How do you cover a surface where greasy side chains lie among glutamines, lysines and arginines? A binder has to shelter the hydrocarbon while leaving the polar groups a partner or a path to water. That is the problem posed by this site on GCM10007392_12140, a UPF0102 protein from Saccharospirillum. Every structure and outcome here is a computed view of the interface, and none is a laboratory measurement.

The target: MVWRPTKGQAAETLAEQWCVQQGWSPITRNFRVKGGEIDLICLDDNTLVFIEVRQRRSERYGGAGASITAAKQRKLIIAAQQFLQGHREHASRPARFDVITLGRDDDLNWIKSAFTAG

The starting binder, a nanobody: QVQLQESGGGLVQAGGSLRLSCAASGSTFEIILMGWYRQAPGKEREFVAAIFSDGGTEYRDSVKGRFTISRDNAKNTVYLQMNSLKPEDTAVYYCAALVFRGGGFRFYWGQGTQVTVSS

Co-folded model of the target and the binder:
């Protein structure tokens, strides 16, 4: 049974496909905890990559679509910690947080290590 | 490597208070956050509270208003003030830290400290 994905699901599917093309191994998507969600989680060799998937609308809107607020970053980090609590096999891996932005016609922008120390 | 040492757990009556401490030691890399998780018997470990290097805080909804997280930057120590304790707060409390090291993030956990709230 296959439905056409919703708009957000299509973006996450395209992002996952791109990750596979980079040689990364998908682990899960739409990992949800109270207060947060991680769109996509992959392995890049030994590094656990927590990915925010975004759809680009316009760069003119003050970068609202281009940056992640400090409050959002905190929630993503806490969700990642909770993921690791439930997945012992990944607990000792180094980690990073990436952003994949999808525009029109499968235009994809990848920002590696999109945030670090606050 | 980073080592986390919890203290301050114990037995307390409902309505009482406890203060947990967690000291980070053993390295010279950047600490991004420190915080607390808890695990009750037969349940999954759950987020309680965190404080970030920029001073921002996050709390589990069920502890907001009762628990307060704070940090002493000079001592690399984080505190969890737990007021109005309920039997449902009974758990092993684990200190957690996120550090930036070698171009990536690393997550660290303490050994845990028992908090028991009797009715």
């Amino acid at each position: 049974m296959v439905w056409r994905p919703t708009k957000g699901q299509a973006a996450e599917t395209l992002a996952e496909q791109w990750c596979v093309q980079q040689g990364w191994s998908p682990i899960t998507r739409n990992f949800r905890v109270k207060g947060g969600e991680i769109d996509l989680i992959c392995l890049d060799d030994n590094t656990l990559v927590f990915i925010e998937v975004r759809q680009r609308r316009s760069e003119r809107y003050g970068g609202a679509g281009a940056s992640i607020t400090a409050a959002k970053q905190r929630k993503l980090i806490i969700a990642a910690q909770q993921f690791l609590q439930g997945h012992r096999e990944h607990a000792s891996r180094p980690a990073r947080f990436d952003v994949i932005t999808l525009g029109r016609d499968d235009d994809l922008n990848w920002i590696k290590s999109a945030f670090t120390a606050g | 490597q980073v080592q986390l040492q919890e203290s301050g757990g114990g037995l307390v009556q409902a309505g009482g208070s406890l203060r947990l401490s967690c000291a980070a030691s053993g390295s010279t890399f950047e600490i991004i956050l420190m915080g607390w998780y808890r695990q009750a018997p037969g349940k999954e470990r759950e987020f309680v509270a965190a404080i970030f290097s920029d001073g921002g805080t996050e709390y589990r909804d069920s502890v907001k208003g009762r628990f307060t997280i704070s940090r002493d930057n000079a001592k690399n120590t984080v505190y969890l003030q737990m007021n109005s304790l309920k039997p449902e707060d009974t758990a092993v409390y684990y200190c957690a830290a996120l550090v930036f090291r070698g171009g990536g993030f690393r997550f660290y956990w303490g050994q845990g400290t028992q908090v028991t709230v009797s009715s």

Numbering runs sequentially along each chain, without an antibody scheme. All changes are in the binder, and each trial is compared with the baseline, the best design so far.

## Trial 1: D54Q+F107W

Is D54Q+F107W a gain, a loss or neutral for binding? A predicted loss. In the baseline, the binder's Asp54 in CDR2 forms a salt bridge with target Arg74, and its Phe107 in CDR3 lies against target Gln81 and Leu84. The variant cannot be placed reliably, so lost charge and added bulk both remain suspects.

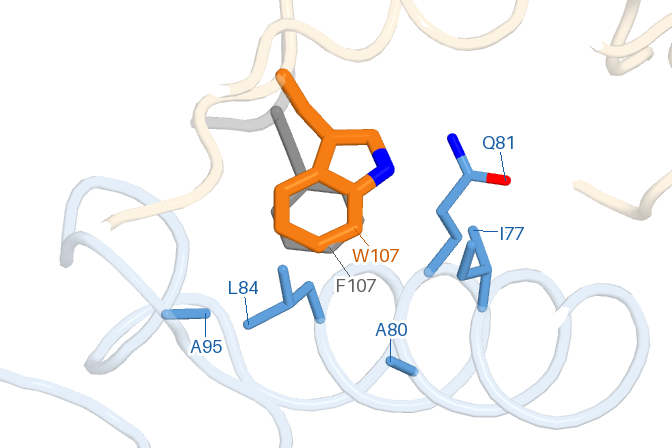
F107W near target Gln81 and Leu84, with the old side chain gray, the new one orange and target residues blue. In every panel, a dashed line is a polar contact in that particular model; the description keeps to bonds found in a majority of the models.

## Trial 2: E30V+F52Y

Does E30V+F52Y make the binder less effective? Yes, far less, the prediction says. Glu30 in CDR1 normally touches target Ala117, while Phe52 in CDR2 covers target Arg74, Ile77 and Ile78. A hydroxyl may be costly to bury there, but no dependable complex emerges to separate the two changes.

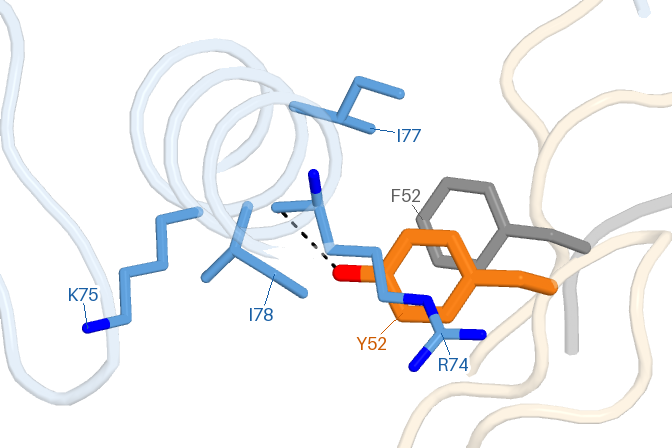
F52Y beside target Arg74, Lys75, Ile77 and Ile78.

## Trial 3: F52I+R106L

Would you expect F52I+R106L to improve, impair or maintain binding? It is predicted to impair it. The binder gives up its flat ring on the target helix, along with the CDR3 arginine resting on target Pro94. Branched isoleucine may fit that helix poorly, though the variant's position is uncertain.

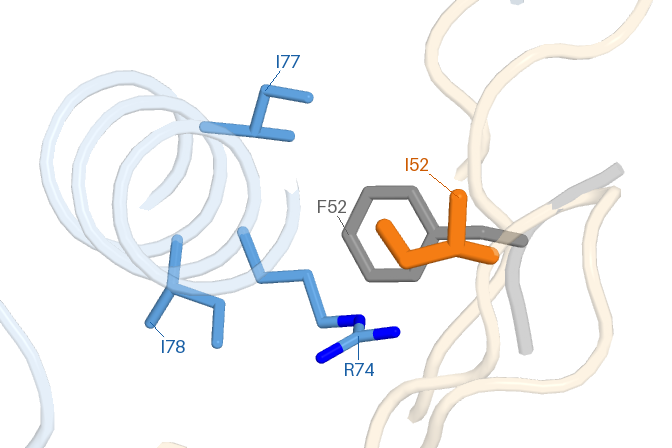
F52I with target Arg74, Ile77 and Ile78.

## Trial 4: S53K+G56R

Gain, loss or neutral for S53K+G56R? Neutral, as modelled. In CDR2, neither serine nor lysine at 53 keeps hold of the target. Binder Arg56 reaches target Arg74, which glycine only grazed, but brings two positive charges together. Contact and repulsion may cancel.

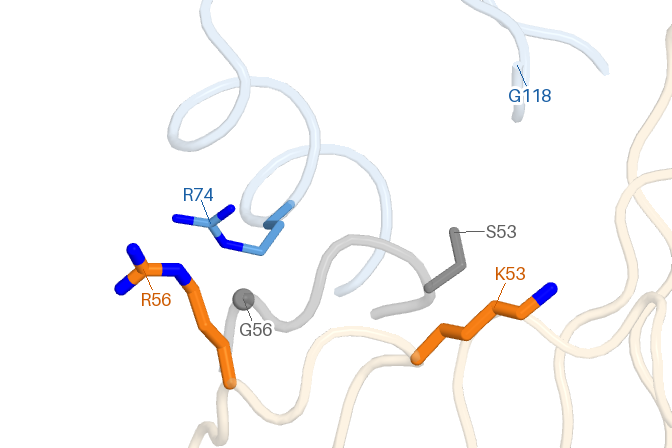
S53K+G56R with target Arg74 and Gly118.

## Trial 5: I32T+R106V

Does I32T+R106V weaken the binder? No, predicted binding is about equal. Thr32 in CDR1 only brushes target Ala117, where isoleucine made fuller contact, and binder Val106 lets go of target Pro94. A new backbone hydrogen bond from binder Gly103 to target Ser113 may compensate.

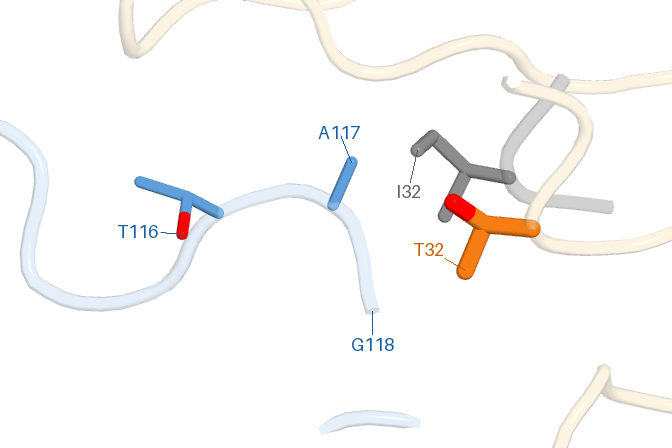
I32T near target Thr116, Ala117 and Gly118.

## Trial 6: L98V+F107M

Will L98V+F107M improve, impair or maintain binding? It is expected to maintain it. In CDR3, shortening residue 98 trades contact with target Ile77 for Gln81. Binder Met107 still meets target Gln81 and Leu84, suggesting that a flexible nonpolar chain can stand in for the ring.

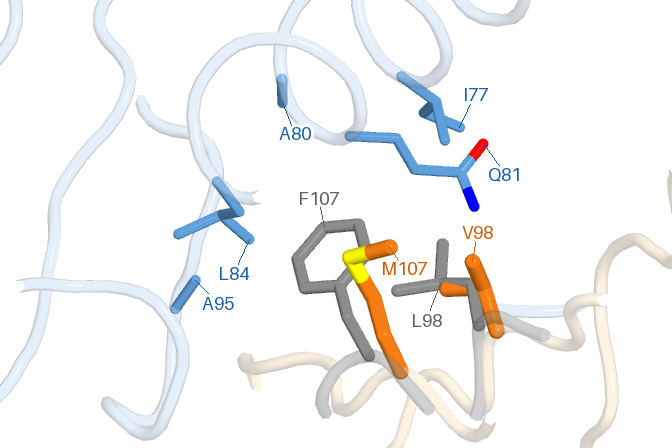
L98V+F107M among target Ile77, Gln81 and Leu84.

## Trial 7: F105L+F107Y

Would you call F105L+F107Y a gain, a loss or neutral? A large predicted loss. Binder Phe105 in CDR3 ordinarily hydrogen-bonds to target Ala95, backbone to backbone, and nestles against target Phe97, Phe115 and Thr116. Leucine may underfill that space, and binder Tyr107 may push a hydroxyl toward nonpolar surface. Without a trustworthy structure, both are guesses.

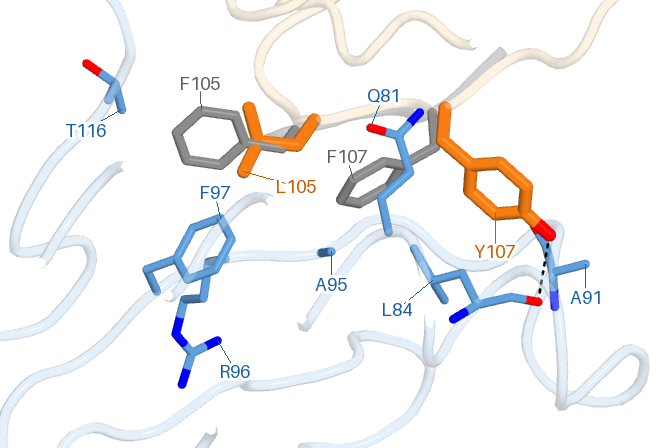
F105L+F107Y with target Gln81, Leu84, Ala95 and Phe97.

## Trial 8: F52Y+R106S

Is the binder less effective with F52Y+R106S? Yes, by a wide predicted margin. The original residues touch the target's Arg74, Ile77, Ile78 and Pro94, and the variant finds no clear placement. Tyrosine at binder position 52 now appears in two large losses, which implicates it without isolating it.

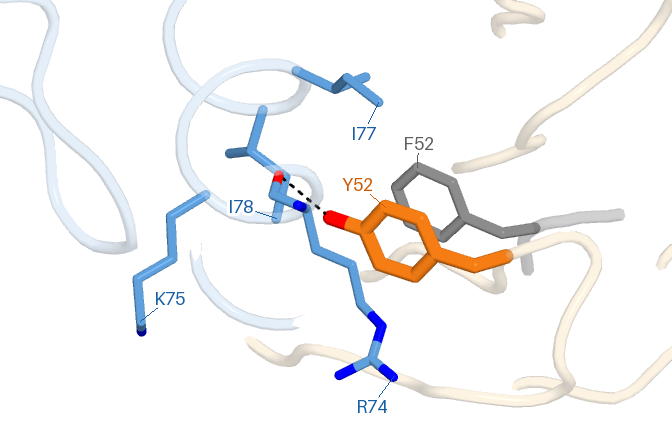
F52Y against target Arg74, Ile77 and Ile78.

## Trial 9: E58Q+F105L

What is your estimate for E58Q+F105L? It greatly impairs predicted binding. Glutamine cannot keep the salt bridge from CDR2's Glu58 to target Lys75, and the binder again loses its ring beside target Phe97 and Phe115. The new contacts are unresolved, so either change could be responsible.

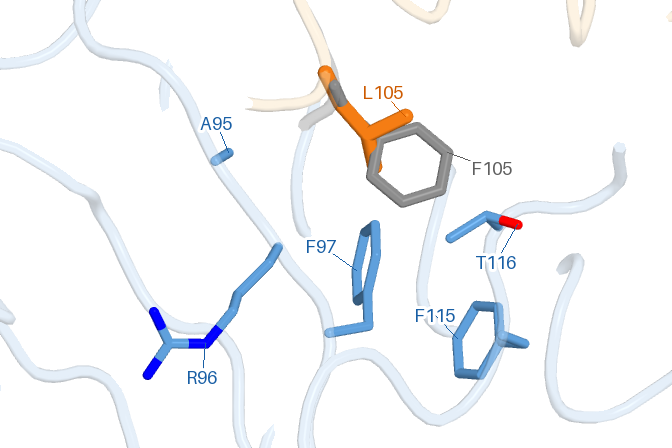
F105L near target Ala95, Phe97, Phe115 and Thr116.

## Trial 10: I32M+S53Y

Does I32M+S53Y count as a gain, a loss or neither? A computed loss. Binder Ile32 leans on target Ala117, whereas binder Ser53 has no lasting partner. These contacts do not explain the result, and the variant offers no reliable geometry. The starting design remains the baseline.

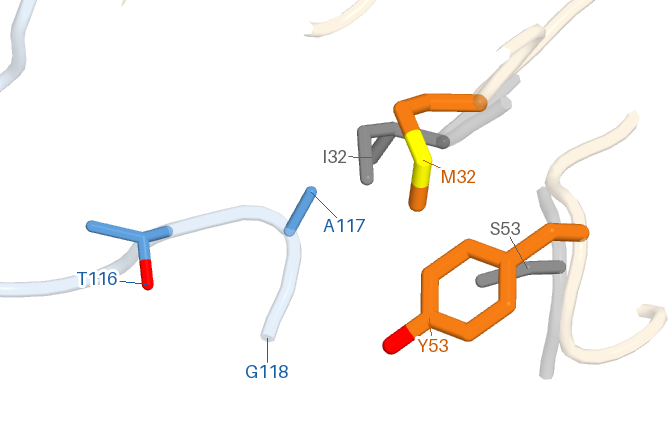
I32M+S53Y with target Thr116, Ala117 and Gly118.

## Trial 11: E30R+L98F

Does E30R+L98F leave the binder less effective? No, it is predicted to be far more effective. Binder Arg30 touches target Ala117 as glutamate did. Binder Phe98, however, extends leucine's contact with target Ile77 to Ala80, Leu84 and Phe97. Filling this hydrophobic patch is the likelier cause, although the changes are not tested apart. Both carry forward.

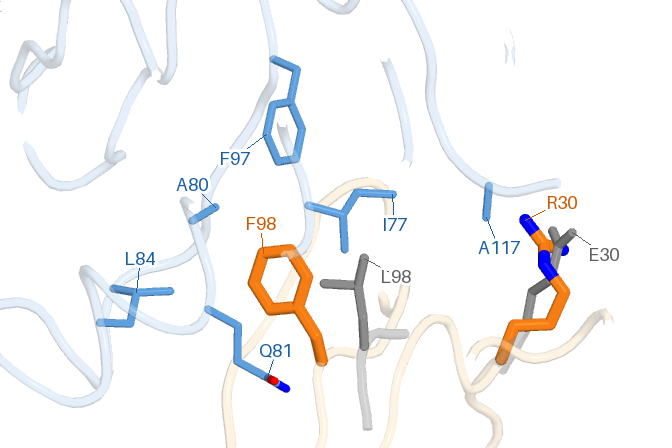
E30R+L98F with target Ile77, Ala80, Leu84, Phe97 and Ala117.

## Trial 12: F52M+R106N

Should F52M+R106N improve, impair or maintain binding? The modelled binding is impaired. Binder Met52 keeps target Arg74 and Ile77 but misses Ile78, and binder Asn106 merely skims the target loop around Pro94. Thinner packing at both places plausibly accounts for the decline.

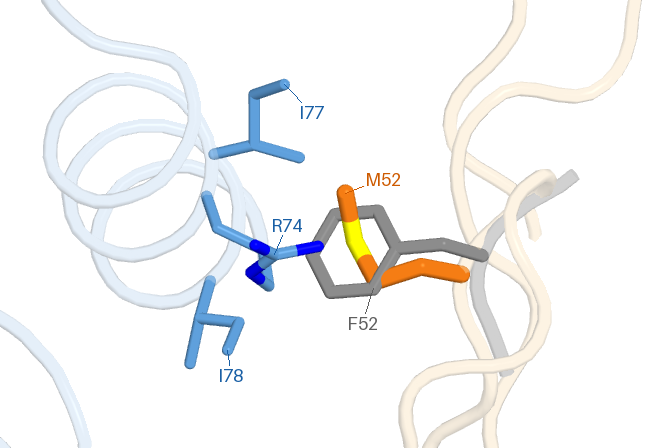
F52M beside target Arg74, Ile77 and Ile78.

## Trial 13: L33G+G56Y

Is L33G+G56Y a gain, a loss or neutral? A predicted gain. Gly33 in CDR1 surrenders leucine's contacts with target Ile77, Ile78 and Gln81, while binder Tyr56 settles against target Arg74. An aromatic face suits arginine and avoids the repulsion of trial 4. Removing leucine may also let the helix reseat, since framework Tyr37 now hydrogen-bonds to the backbone of target Ile78. Both changes join the baseline.

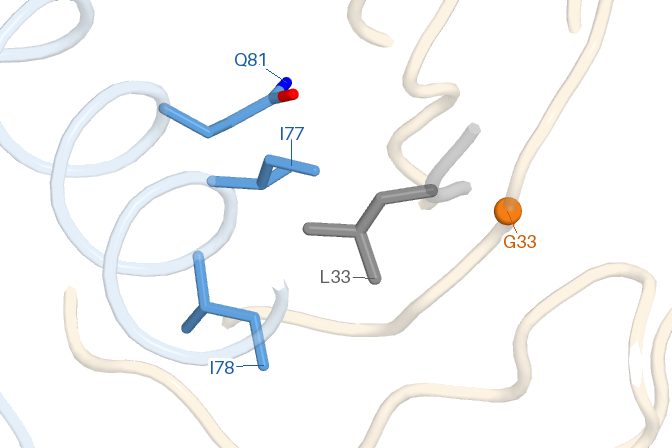
L33G facing target Ile77, Ile78 and Gln81.

## Trial 14: R30G+F107N

Does R30G+F107N reduce the binder's effectiveness? Yes, predicted binding falls sharply. By now binder Arg30 has no persistent contact, while binder Phe107 covers target Ala80, Gln81 and Leu84. A small polar asparagine on that largely greasy surface is the stronger suspect, though the variant's placement is doubtful.

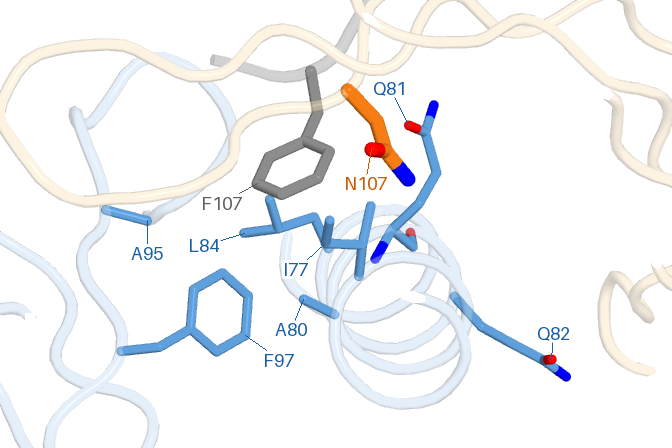
F107N, with the variant laid onto the earlier design's pose, near target Ala80, Gln81 and Leu84.

## Trial 15: A96T+R106E

Would A96T+R106E help, hurt or preserve binding? It is predicted to hurt badly. At the base of CDR3, Thr96 scarcely reaches target Gln81, against which alanine sat. Binder Glu106 leaves target Pro94, and backbone hydrogen bonds to target Gln81 and Gln82 disappear. The changes may unsettle the loop's seating.

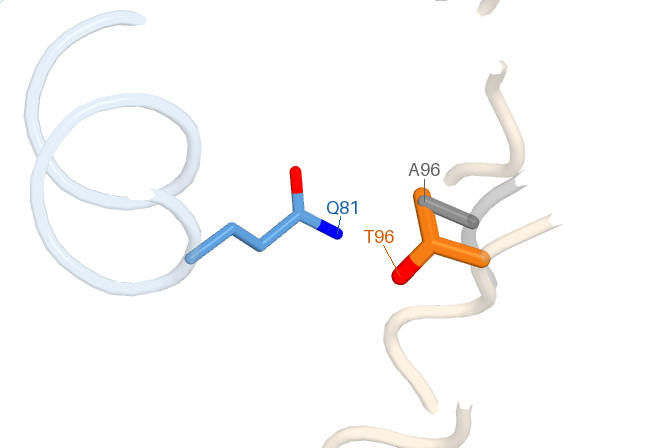
A96T next to target Gln81.

## Trial 16: A50Y+F107M

Gain, loss or neutral for A50Y+F107M? Neutral, by prediction. Ala50 in CDR2 hardly met target Ile78; tyrosine there hydrogen-bonds to target Gln81, but binder Tyr37 loses its bond to the target backbone. Binder Met107 retains target Gln81 and Leu84 while dropping Ala80. The exchanges appear to balance, and the baseline stands.

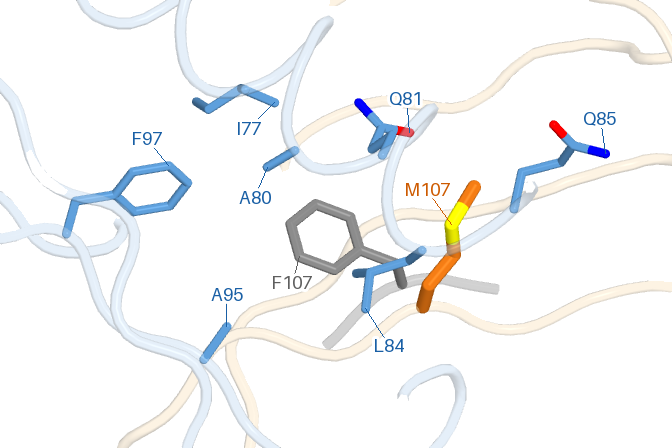
F107M among target Ala80, Gln81 and Leu84.

## Trial 17: I32L+R106Y

Does I32L+R106Y make the binder less effective? No, more effective, as computed. Binder Leu32 preserves the contact with target Ala117. Binder Tyr106 lies on both Arg93 and Pro94 of the target, where arginine met only the proline. A neutral ring probably suits this pair better, though leucine may contribute too. Both changes are kept.

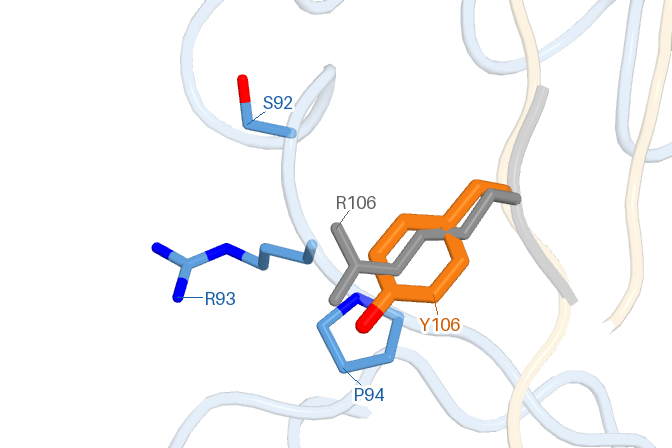
R106Y along target Ser92, Arg93 and Pro94.

## What the target wants

The best design combines E30R+I32L+L33G+G56Y+L98F+R106Y. It ranks far above the start, with a confidently predicted interface.

Its sequence: QVQLQESGGGLVQAGGSLRLSCAASGSTFRILGMGWYRQAPGKEREFVAAIFSDGYTEYRDSVKGRFTISRDNAKNTVYLQMNSLKPEDTAVYYCAAFVFRGGGFYFYWGQGTQVTVSS

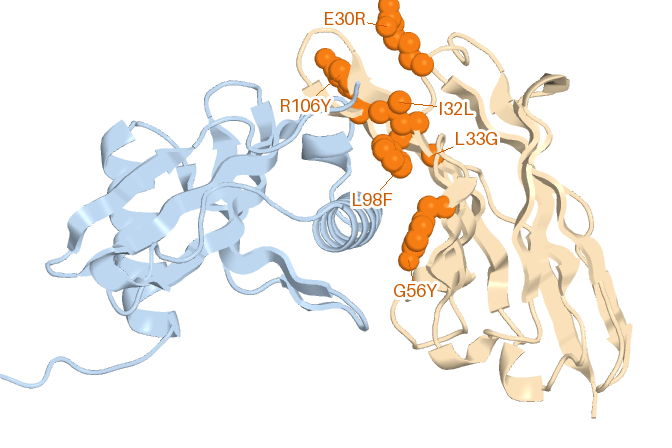
The whole final complex, with the target pale blue, the binder pale orange and side chains that differ from the start as orange spheres.

The predictions favor a CDR3 rich in aromatic rings. Binder Phe98 and Phe107 cover the target helix from Ile77 to Leu84, binder Phe105 sits by target Phe97 and Phe115 while pairing with the Ala95 backbone, and binder Tyr106 rests on the neighboring loop. Methionine appears tolerable at 107.

In CDR2, they favor Phe52 over target Arg74 and Ile78, with Tyr56 also against that arginine. The binder's framework contributes through Tyr37, Arg45, Phe47 and Trp109, which meet the helix's Ile78 and glutamines. Glycine at binder position 33 is compatible with this arrangement.

Since the changes come in pairs, the cautions are inferences. In the binder, the predictions favor leaving Phe52 and Phe105 alone, and avoiding bulkier or polar residues at 107 and the combination of threonine at 96 with an acid at 106.